# Fitting a nanobody to an acidic, aromatic site

How do you grip a surface that is both charged and greasy? Our target, an HTH merR-type domain-containing protein from unclassified Nitrosomonadales, offers a mostly helical site where carboxylates sit beside aromatic rings. A binder must bury the rings without stranding the charges.

Target sequence: MSSKTHVCIDELAALLGISEAEVLEYEKLGAIPPSEPHYLPGDTRRIYPRQEALEMWADWKSYCEFLDEEGGTNHANH

Starting nanobody: QVQLQESGGGLVQAGGSLRLSCAASGTISNISLMGWYRQAPGKERELVAGITKYGFTSYADSVKSRFTISRDNAKNTVYLQMNSLKPEDTAVYYCAAWDFRRKRLTYWGQGTQVTVSS

In silico complex, binder last:
């Protein structure tokens, strides 16, 4: 299976395990890279850089885990 | 393992500025967030600022607008620009790094003293 450099929003949502609406919201928040116009002539779909999106999402999730550890009293009971 | 080397501490008058640096070396692939903690005598260590590889930041309320964290991923180095320093900022400042696999701050620097005189 060849690796794509870019994916449309439906495939990105599946890769991340979130909805397409959530992809759009996290893009606004800067947790997902901005979408780009499709490079094929006549294709109106928006695309995302696959590897950067995966890496930025993992970075965001690590950030969220860090915030939970710093502020969460439930973490102190383990 | 990971080594964190801090620099830039010292003595400064209130209202002054300092810039701390922390360079990471070793097996840094497991490091996602780096940041600064501080500890004043008789107090618990507290978060000052943190930053991830892609630039997500966190700041203690007491330092917001006065301190700025930044990161140079090519050098694996984080910086803390401290402006408008107050005597209350006097502490030992420690660099720390979050180990993504262990989900905790695993690596700590030796600490650098910051002293703000009135």
């Amino acid at each position: 299976m060849s690796s794509k450099t870019h994916v449309c929003i439906d495939e990105l949502a599946a890769l991340l395990g979130i909805s397409e609406a959530e992809v759009l919201e996290y893009e606004k928040l800067g947790a997902i890279p901005p979408s780009e116009p499709h490079y094929l002539p006549g294709d109106t779909r928006r695309i995302y850089p696959r590897q950067e999106a995966l890496e930025m999402w993992a970075d965001w999730k690590s950030y969220c885990e860090f915030l939970d550890e710093e502020g969460g009293t439930n973490h102190a009971n383990h | 393992q990971v080594q964190l080397q801090e620099s830039g501490g010292g003595l400064v008058q209130a209202g002054g500025s300092l810039r701390l640096s922390c360079a990471a070396s070793g097996t840094i692939s497991n490091i996602s967030l780096m940041g600064w903690y501080r500890q004043a005598p008789g107090k618990e260590r507290e978060l000052v600022a943190g930053i991830t590889k892609y630039g997500f930041t966190s700041y203690a309320d007491s330092v917001k607008s006065r301190f700025t964290i930044s990161r140079d991923n090519a050098k694996n180095t984080v910086y803390l620009q401290m402006n408008s320093l107050k005597p209350e900022d006097t502490a030992v400042y420690y660099c720390a790094a979050w180990d993504f696999r262990r989900k905790r701050l695993t690596y700590w620097g030796q600490g650098t003293q910051v002293t703000v005189s009135s």

Numbering runs sequentially along each chain, without an antibody scheme. Every structure and binding outcome here is computed rather than measured. Each step makes one or two swaps in the incumbent, the best design so far.

## Step 1: W98M

Does W98M weaken or strengthen the binder's grip?

Result: It is predicted to weaken it. The binder's Trp98, in CDR3, lies against target Glu65, Phe66 and Glu69. Methionine yields no reliable pose, perhaps because a thin chain cannot replace that broad ring.

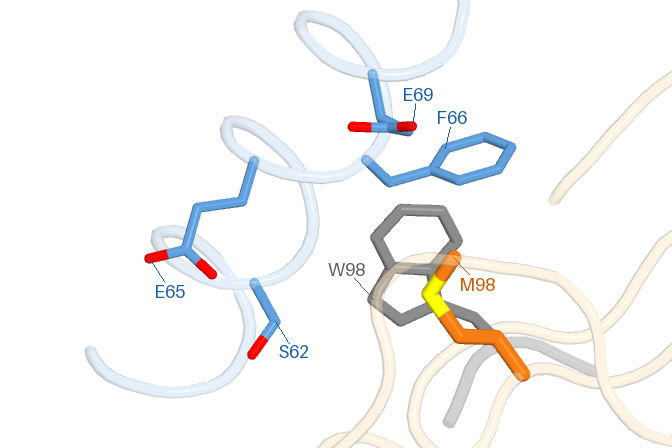
W98M beside target Glu65, Phe66 and Glu69, with the old side chain gray, the new one orange and target residues blue. The close-ups each come from a single predicted structure, whose polar contacts are dashed; only those that persist from model to model count as bonds in the text.

## Step 2: Y54H

How does affinity compare with Y54H?

Result: Predicted affinity is far lower. In CDR2, Tyr54 hydrogen-bonds to target Glu55 and rests on Glu55, Met56 and Asp59. Histidine, smaller and more polar, leaves the binder's placement uncertain.

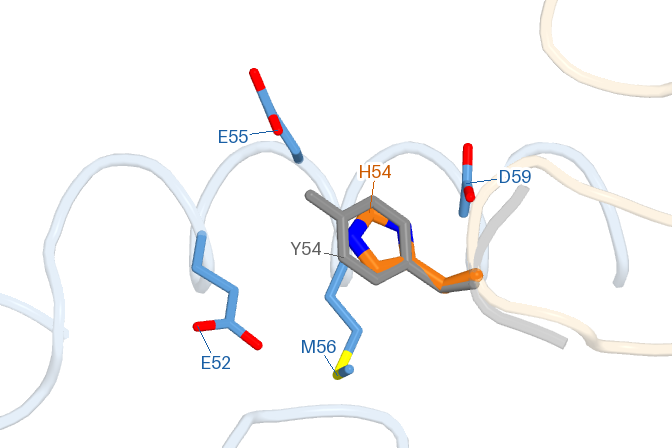
Y54H near target Glu55, Met56 and Asp59.

## Step 3: Y54I

What is the binding outcome of Y54I?

Result: Modelled binding is severely impaired. Again no dependable pose emerges, so a greasy side chain alone seems unable to replace tyrosine's ring.

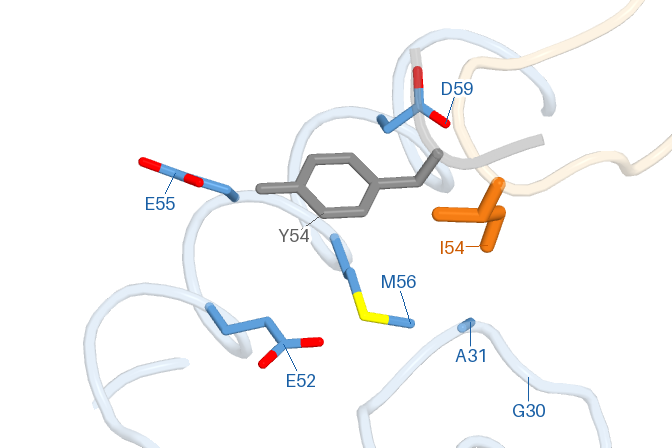
Y54I near target Glu55, Met56 and Asp59.

## Step 4: T52H and W98R

Do T52H and W98R leave affinity intact?

Result: No, predicted affinity drops sharply. CDR2's Thr52 hydrogen-bonds to target Asp59 and touches Tyr63. It goes together with the Trp98 ring, and the docking becomes unclear. Either swap could be responsible.

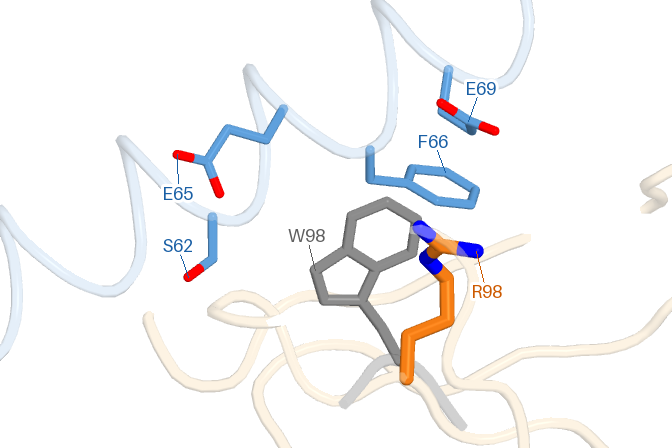
W98R, laid onto the earlier design's pose, near target Glu65, Phe66 and Glu69.

## Step 5: W98L

How does W98L affect binding?

Result: Very unfavourably, in the prediction. Leucine, like methionine, gives no trustworthy complex, suggesting that the patch around target Phe66 needs tryptophan's wide face.

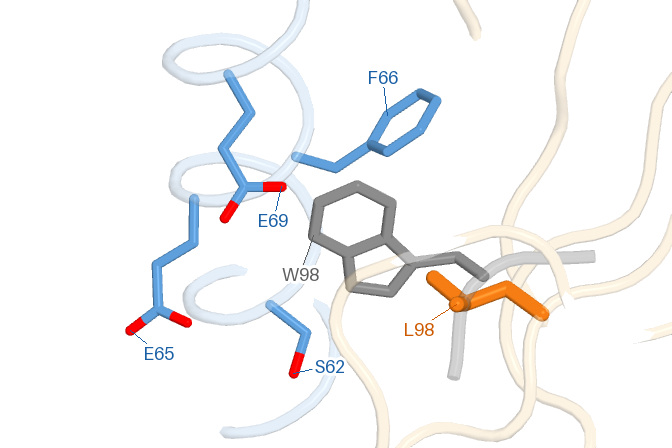
W98L near target Glu65, Phe66 and Glu69.

## Step 6: Y54F and F56W

What do Y54F and F56W do to the complex?

Result: They are predicted to strengthen it, and both carry forward. Phe54 gives up the hydrogen bond to target Glu55 but keeps its packing and its backbone bond to Asp59.

At CDR2 position 56, phenylalanine touched target Gly30, Ala31, Asp59, Trp60 and Tyr63. Tryptophan trades Gly30 and Asp59 for Leu29 and Asn77, plausibly filling this hydrophobic hollow better, though neither swap can take sole credit.

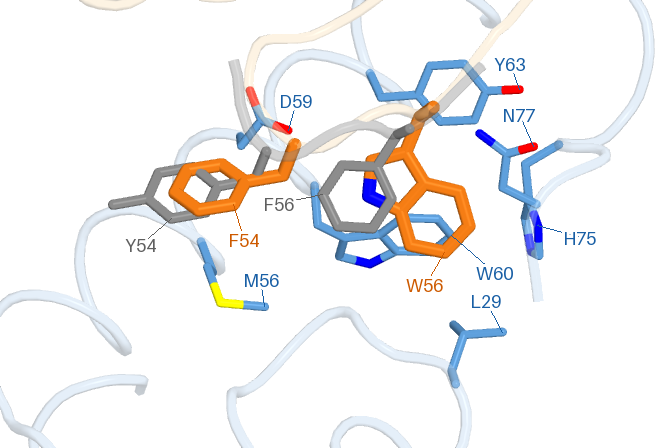
Y54F and F56W among target Leu29, Met56, Asp59, Trp60 and Tyr63.

## Step 7: T52R

Does T52R loosen or tighten the grip?

Result: The modelled grip is far looser. Arginine might seem a natural partner for target Asp59, but no convincing pose results. It is probably too long for threonine's space.

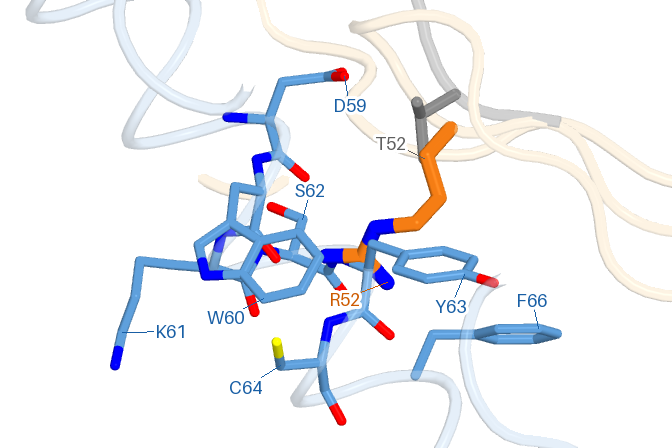
T52R, laid onto the earlier design's pose, near target Asp59 and Tyr63.

## Step 8: S58A

Where does affinity stand with S58A?

Result: Predicted affinity is higher, and Ala58 joins the incumbent. Serine and alanine at this CDR2 position both merely graze target Tyr63, Phe66 and Leu67, so contacts don't explain the gain. Shedding a hydroxyl near nonpolar neighbours may help.

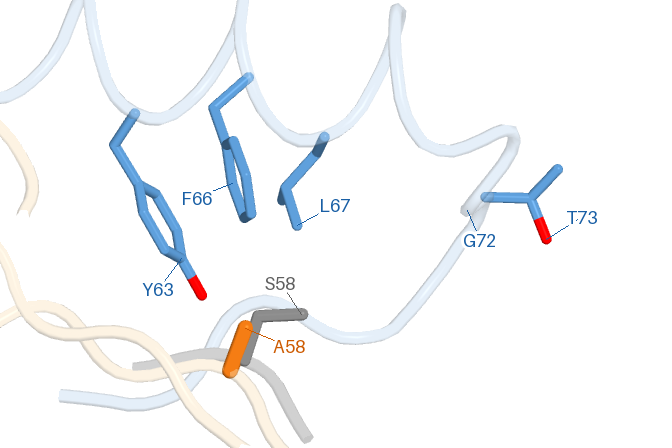
S58A near target Tyr63, Phe66 and Leu67.

## Step 9: F54V

How does binding fare with F54V?

Result: Computed binding is badly impaired. Valine still touches target Met56 and Asp59 and now packs against His78, but apparently cannot reach Glu55. Elsewhere, the binder's Trp56 picks up target Ala76, while framework Tyr37 loses its packing against target Glu70.

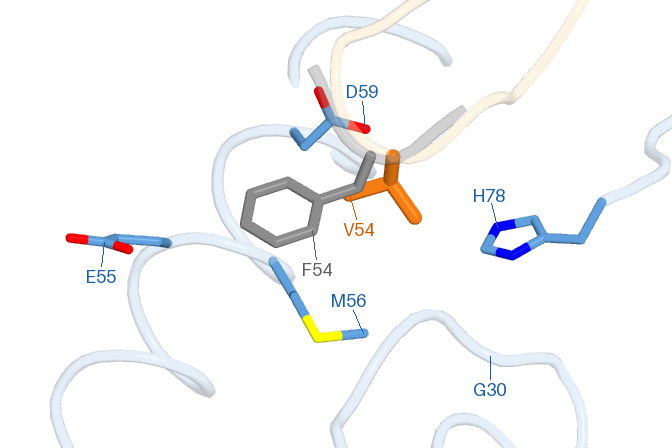
F54V near target Glu55, Met56, Asp59 and His78.

## Step 10: T52V

Does affinity survive T52V?

Result: No, it is predicted to fall steeply, with no clear pose. Valine nearly matches threonine's shape but lacks its hydroxyl, which points to the hydrogen bond with target Asp59 as important.

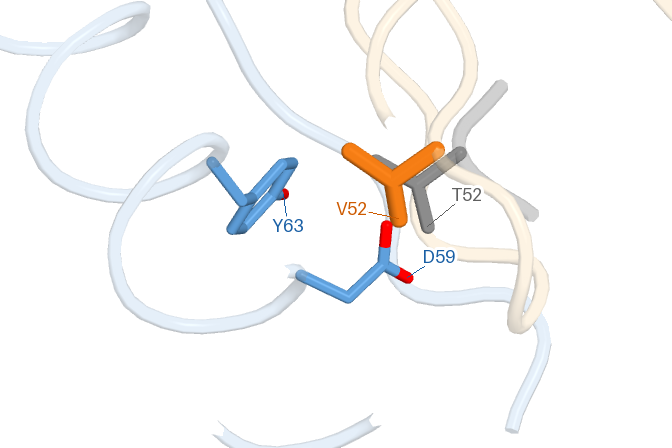
T52V beside target Asp59 and Tyr63.

## Step 11: F54Y and W56N

What effect do F54Y and W56N have?

Result: Predicted binding suffers heavily, and the binder cannot be placed reliably. Tyr54 docked well enough in the starting design, so suspicion falls on small, polar Asn56 replacing the ring against target Leu29, Trp60 and Tyr63. The pairing prevents certainty.

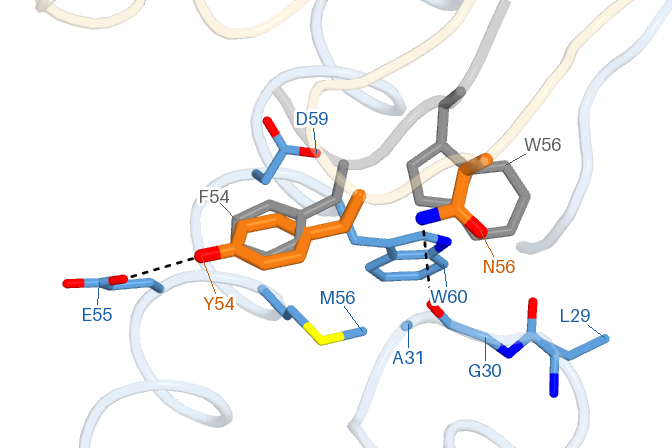
F54Y and W56N near target Leu29, Glu55, Asp59 and Trp60.

## Step 12: T57I

What does T57I do to the strength of the complex?

Result: Nothing notable is predicted, and Thr57 stays. Both residues at this CDR2 position hydrogen-bond to target Tyr63 through the backbone, which likely makes the side chain secondary.

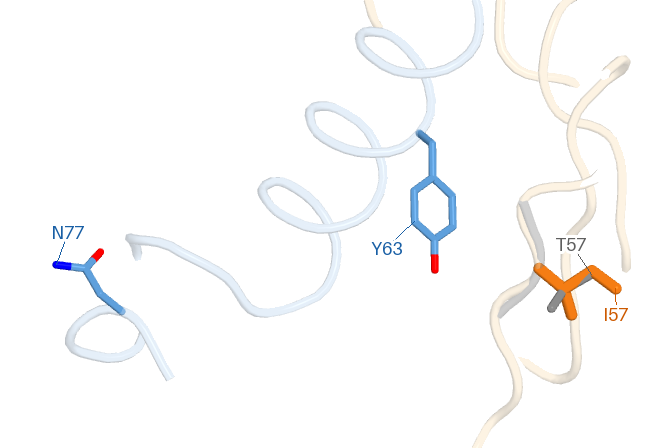
T57I near target Tyr63 and Asn77.

## Step 13: L33M

Does L33M weaken or strengthen the hold?

Result: Neither, the predicted hold is essentially unchanged, and Leu33 stays. In CDR1, methionine keeps leucine's contact with target Phe66 and adds Tyr63, without evident benefit.

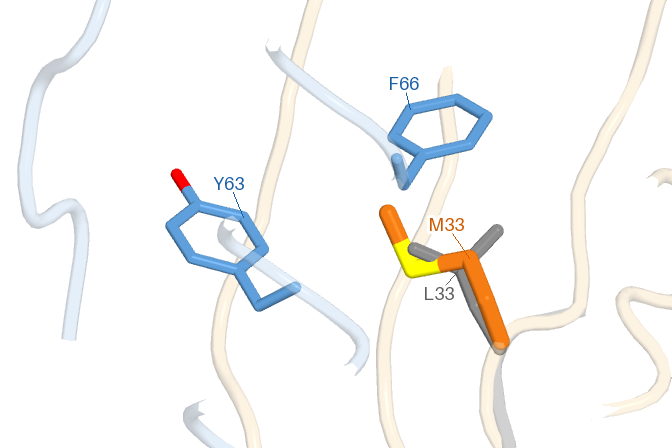
L33M beside target Tyr63 and Phe66.

## Step 14: W56Y

How would affinity compare with W56Y?

Result: Expected affinity is much lower. Tyrosine keeps target Trp60 and Tyr63 and hydrogen-bonds to the Gly30 backbone, but loses Leu29, Ala31 and His78. One new bond seemingly cannot repay the lost packing.

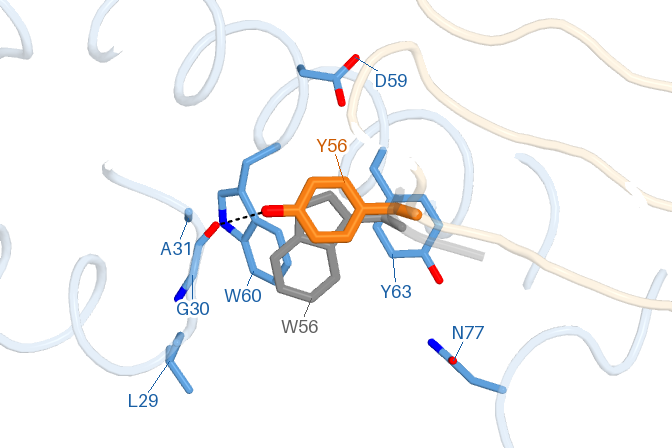
W56Y among target Leu29, Gly30, Ala31, Trp60 and Tyr63.

## Step 15: F54R

What is the outcome of F54R?

Result: Modelled binding is greatly impaired. Arginine forms a salt bridge with target Glu52 and retains Met56 and Asp59, but no longer lies on Glu55. The aromatic ring appears to be worth more than the charge pair.

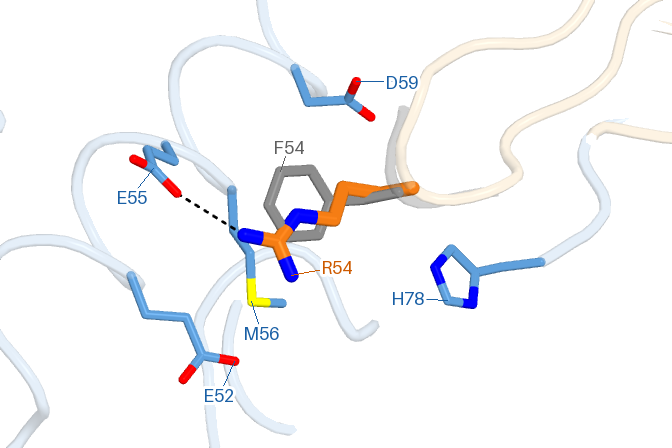
F54R near target Glu52, Glu55, Met56 and Asp59.

## Step 16: F100V

Does F100V leave affinity as it was?

Result: No, predicted affinity increases, and Val100 is kept. This CDR3 position only brushes target Ser62 before and after, so the contacts offer no explanation.

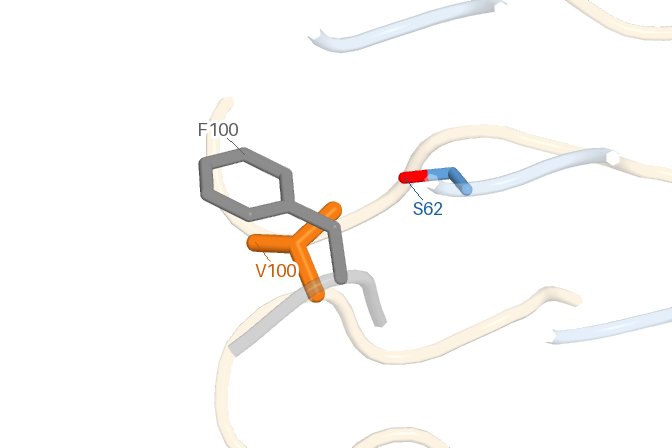
F100V near target Ser62.

## Step 17: F54L and W56F

How do F54L and W56F affect binding?

Result: Predicted binding suffers greatly. Leu54 loses target Glu55, while Phe56 trades Leu29 and Ala31 for Gly30 and Asp59. Both losses echo earlier steps, but their shares cannot be separated.

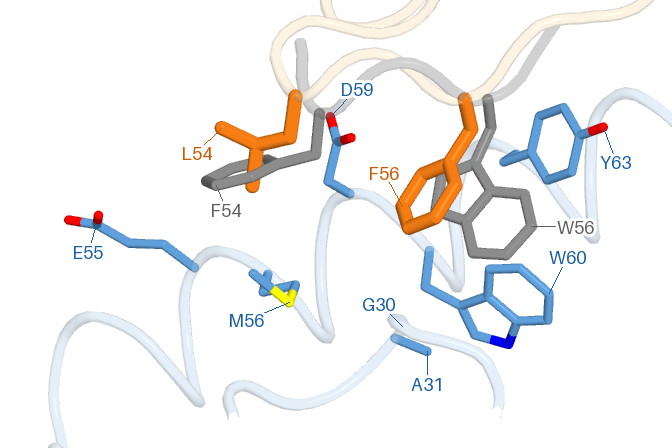
F54L and W56F near target Ala31, Glu55, Asp59, Trp60 and Tyr63.

## Step 18: F54Y and K103T

What do F54Y and K103T do to the complex?

Result: They are predicted to weaken it greatly. Tyr54 regains its hydrogen bond to target Glu55. In CDR3, Lys103 made a salt bridge with target Glu65, whereas threonine only skims Glu69. That lost bridge is a likely cost, though neither swap is isolated.

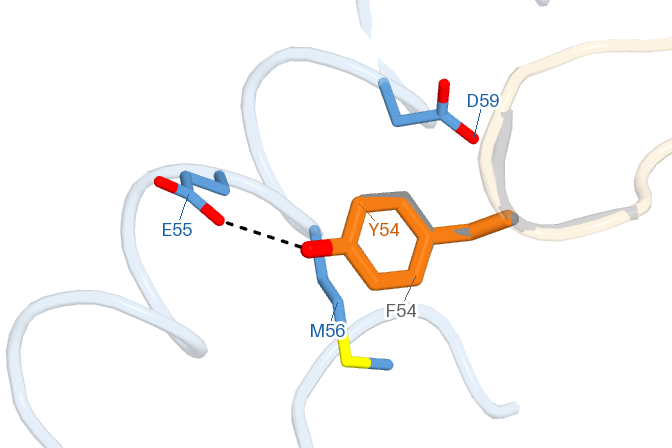
F54Y near target Glu55, Met56 and Asp59.

## What this target wants

The best design carries Y54F, F56W, S58A and F100V. Its predicted binding is far better than the starting nanobody's, with a confidently modelled interface.

Final sequence: QVQLQESGGGLVQAGGSLRLSCAASGTISNISLMGWYRQAPGKERELVAGITKFGWTAYADSVKSRFTISRDNAKNTVYLQMNSLKPEDTAVYYCAAWDVRRKRLTYWGQGTQVTVSS

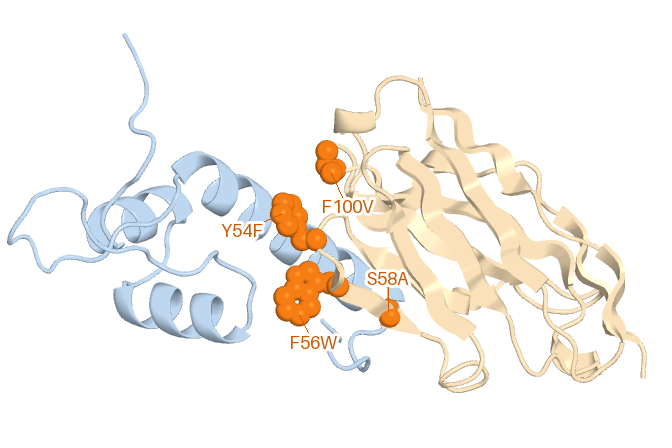
The final complex, with the target pale blue, the binder pale orange and the side chains changed from the start as orange spheres.

The predictions favor three aromatic anchors on the binder: Phe54 across target Glu55, Met56 and Asp59; Trp56 among target Leu29, Ala31, Trp60 and Tyr63; and Trp98 over target Glu65, Phe66 and Glu69.

They also favor Thr52's small hydroxyl-bearing side chain at target Asp59 and, less certainly, Lys103's positive charge at target Glu65. The binder's Tyr37 and Leu47, never varied, meet target Glu70 and Phe66 respectively. At the edges, alanine at 58 and valine at 100 are preferred, while position 33 tolerates methionine and 57 isoleucine.

Avoid shrinking the anchors, replacing them with aliphatic chains, or adding arginine just because the site is acidic. In these models, a new hydrogen bond or salt bridge does not make up for a well-fitted ring.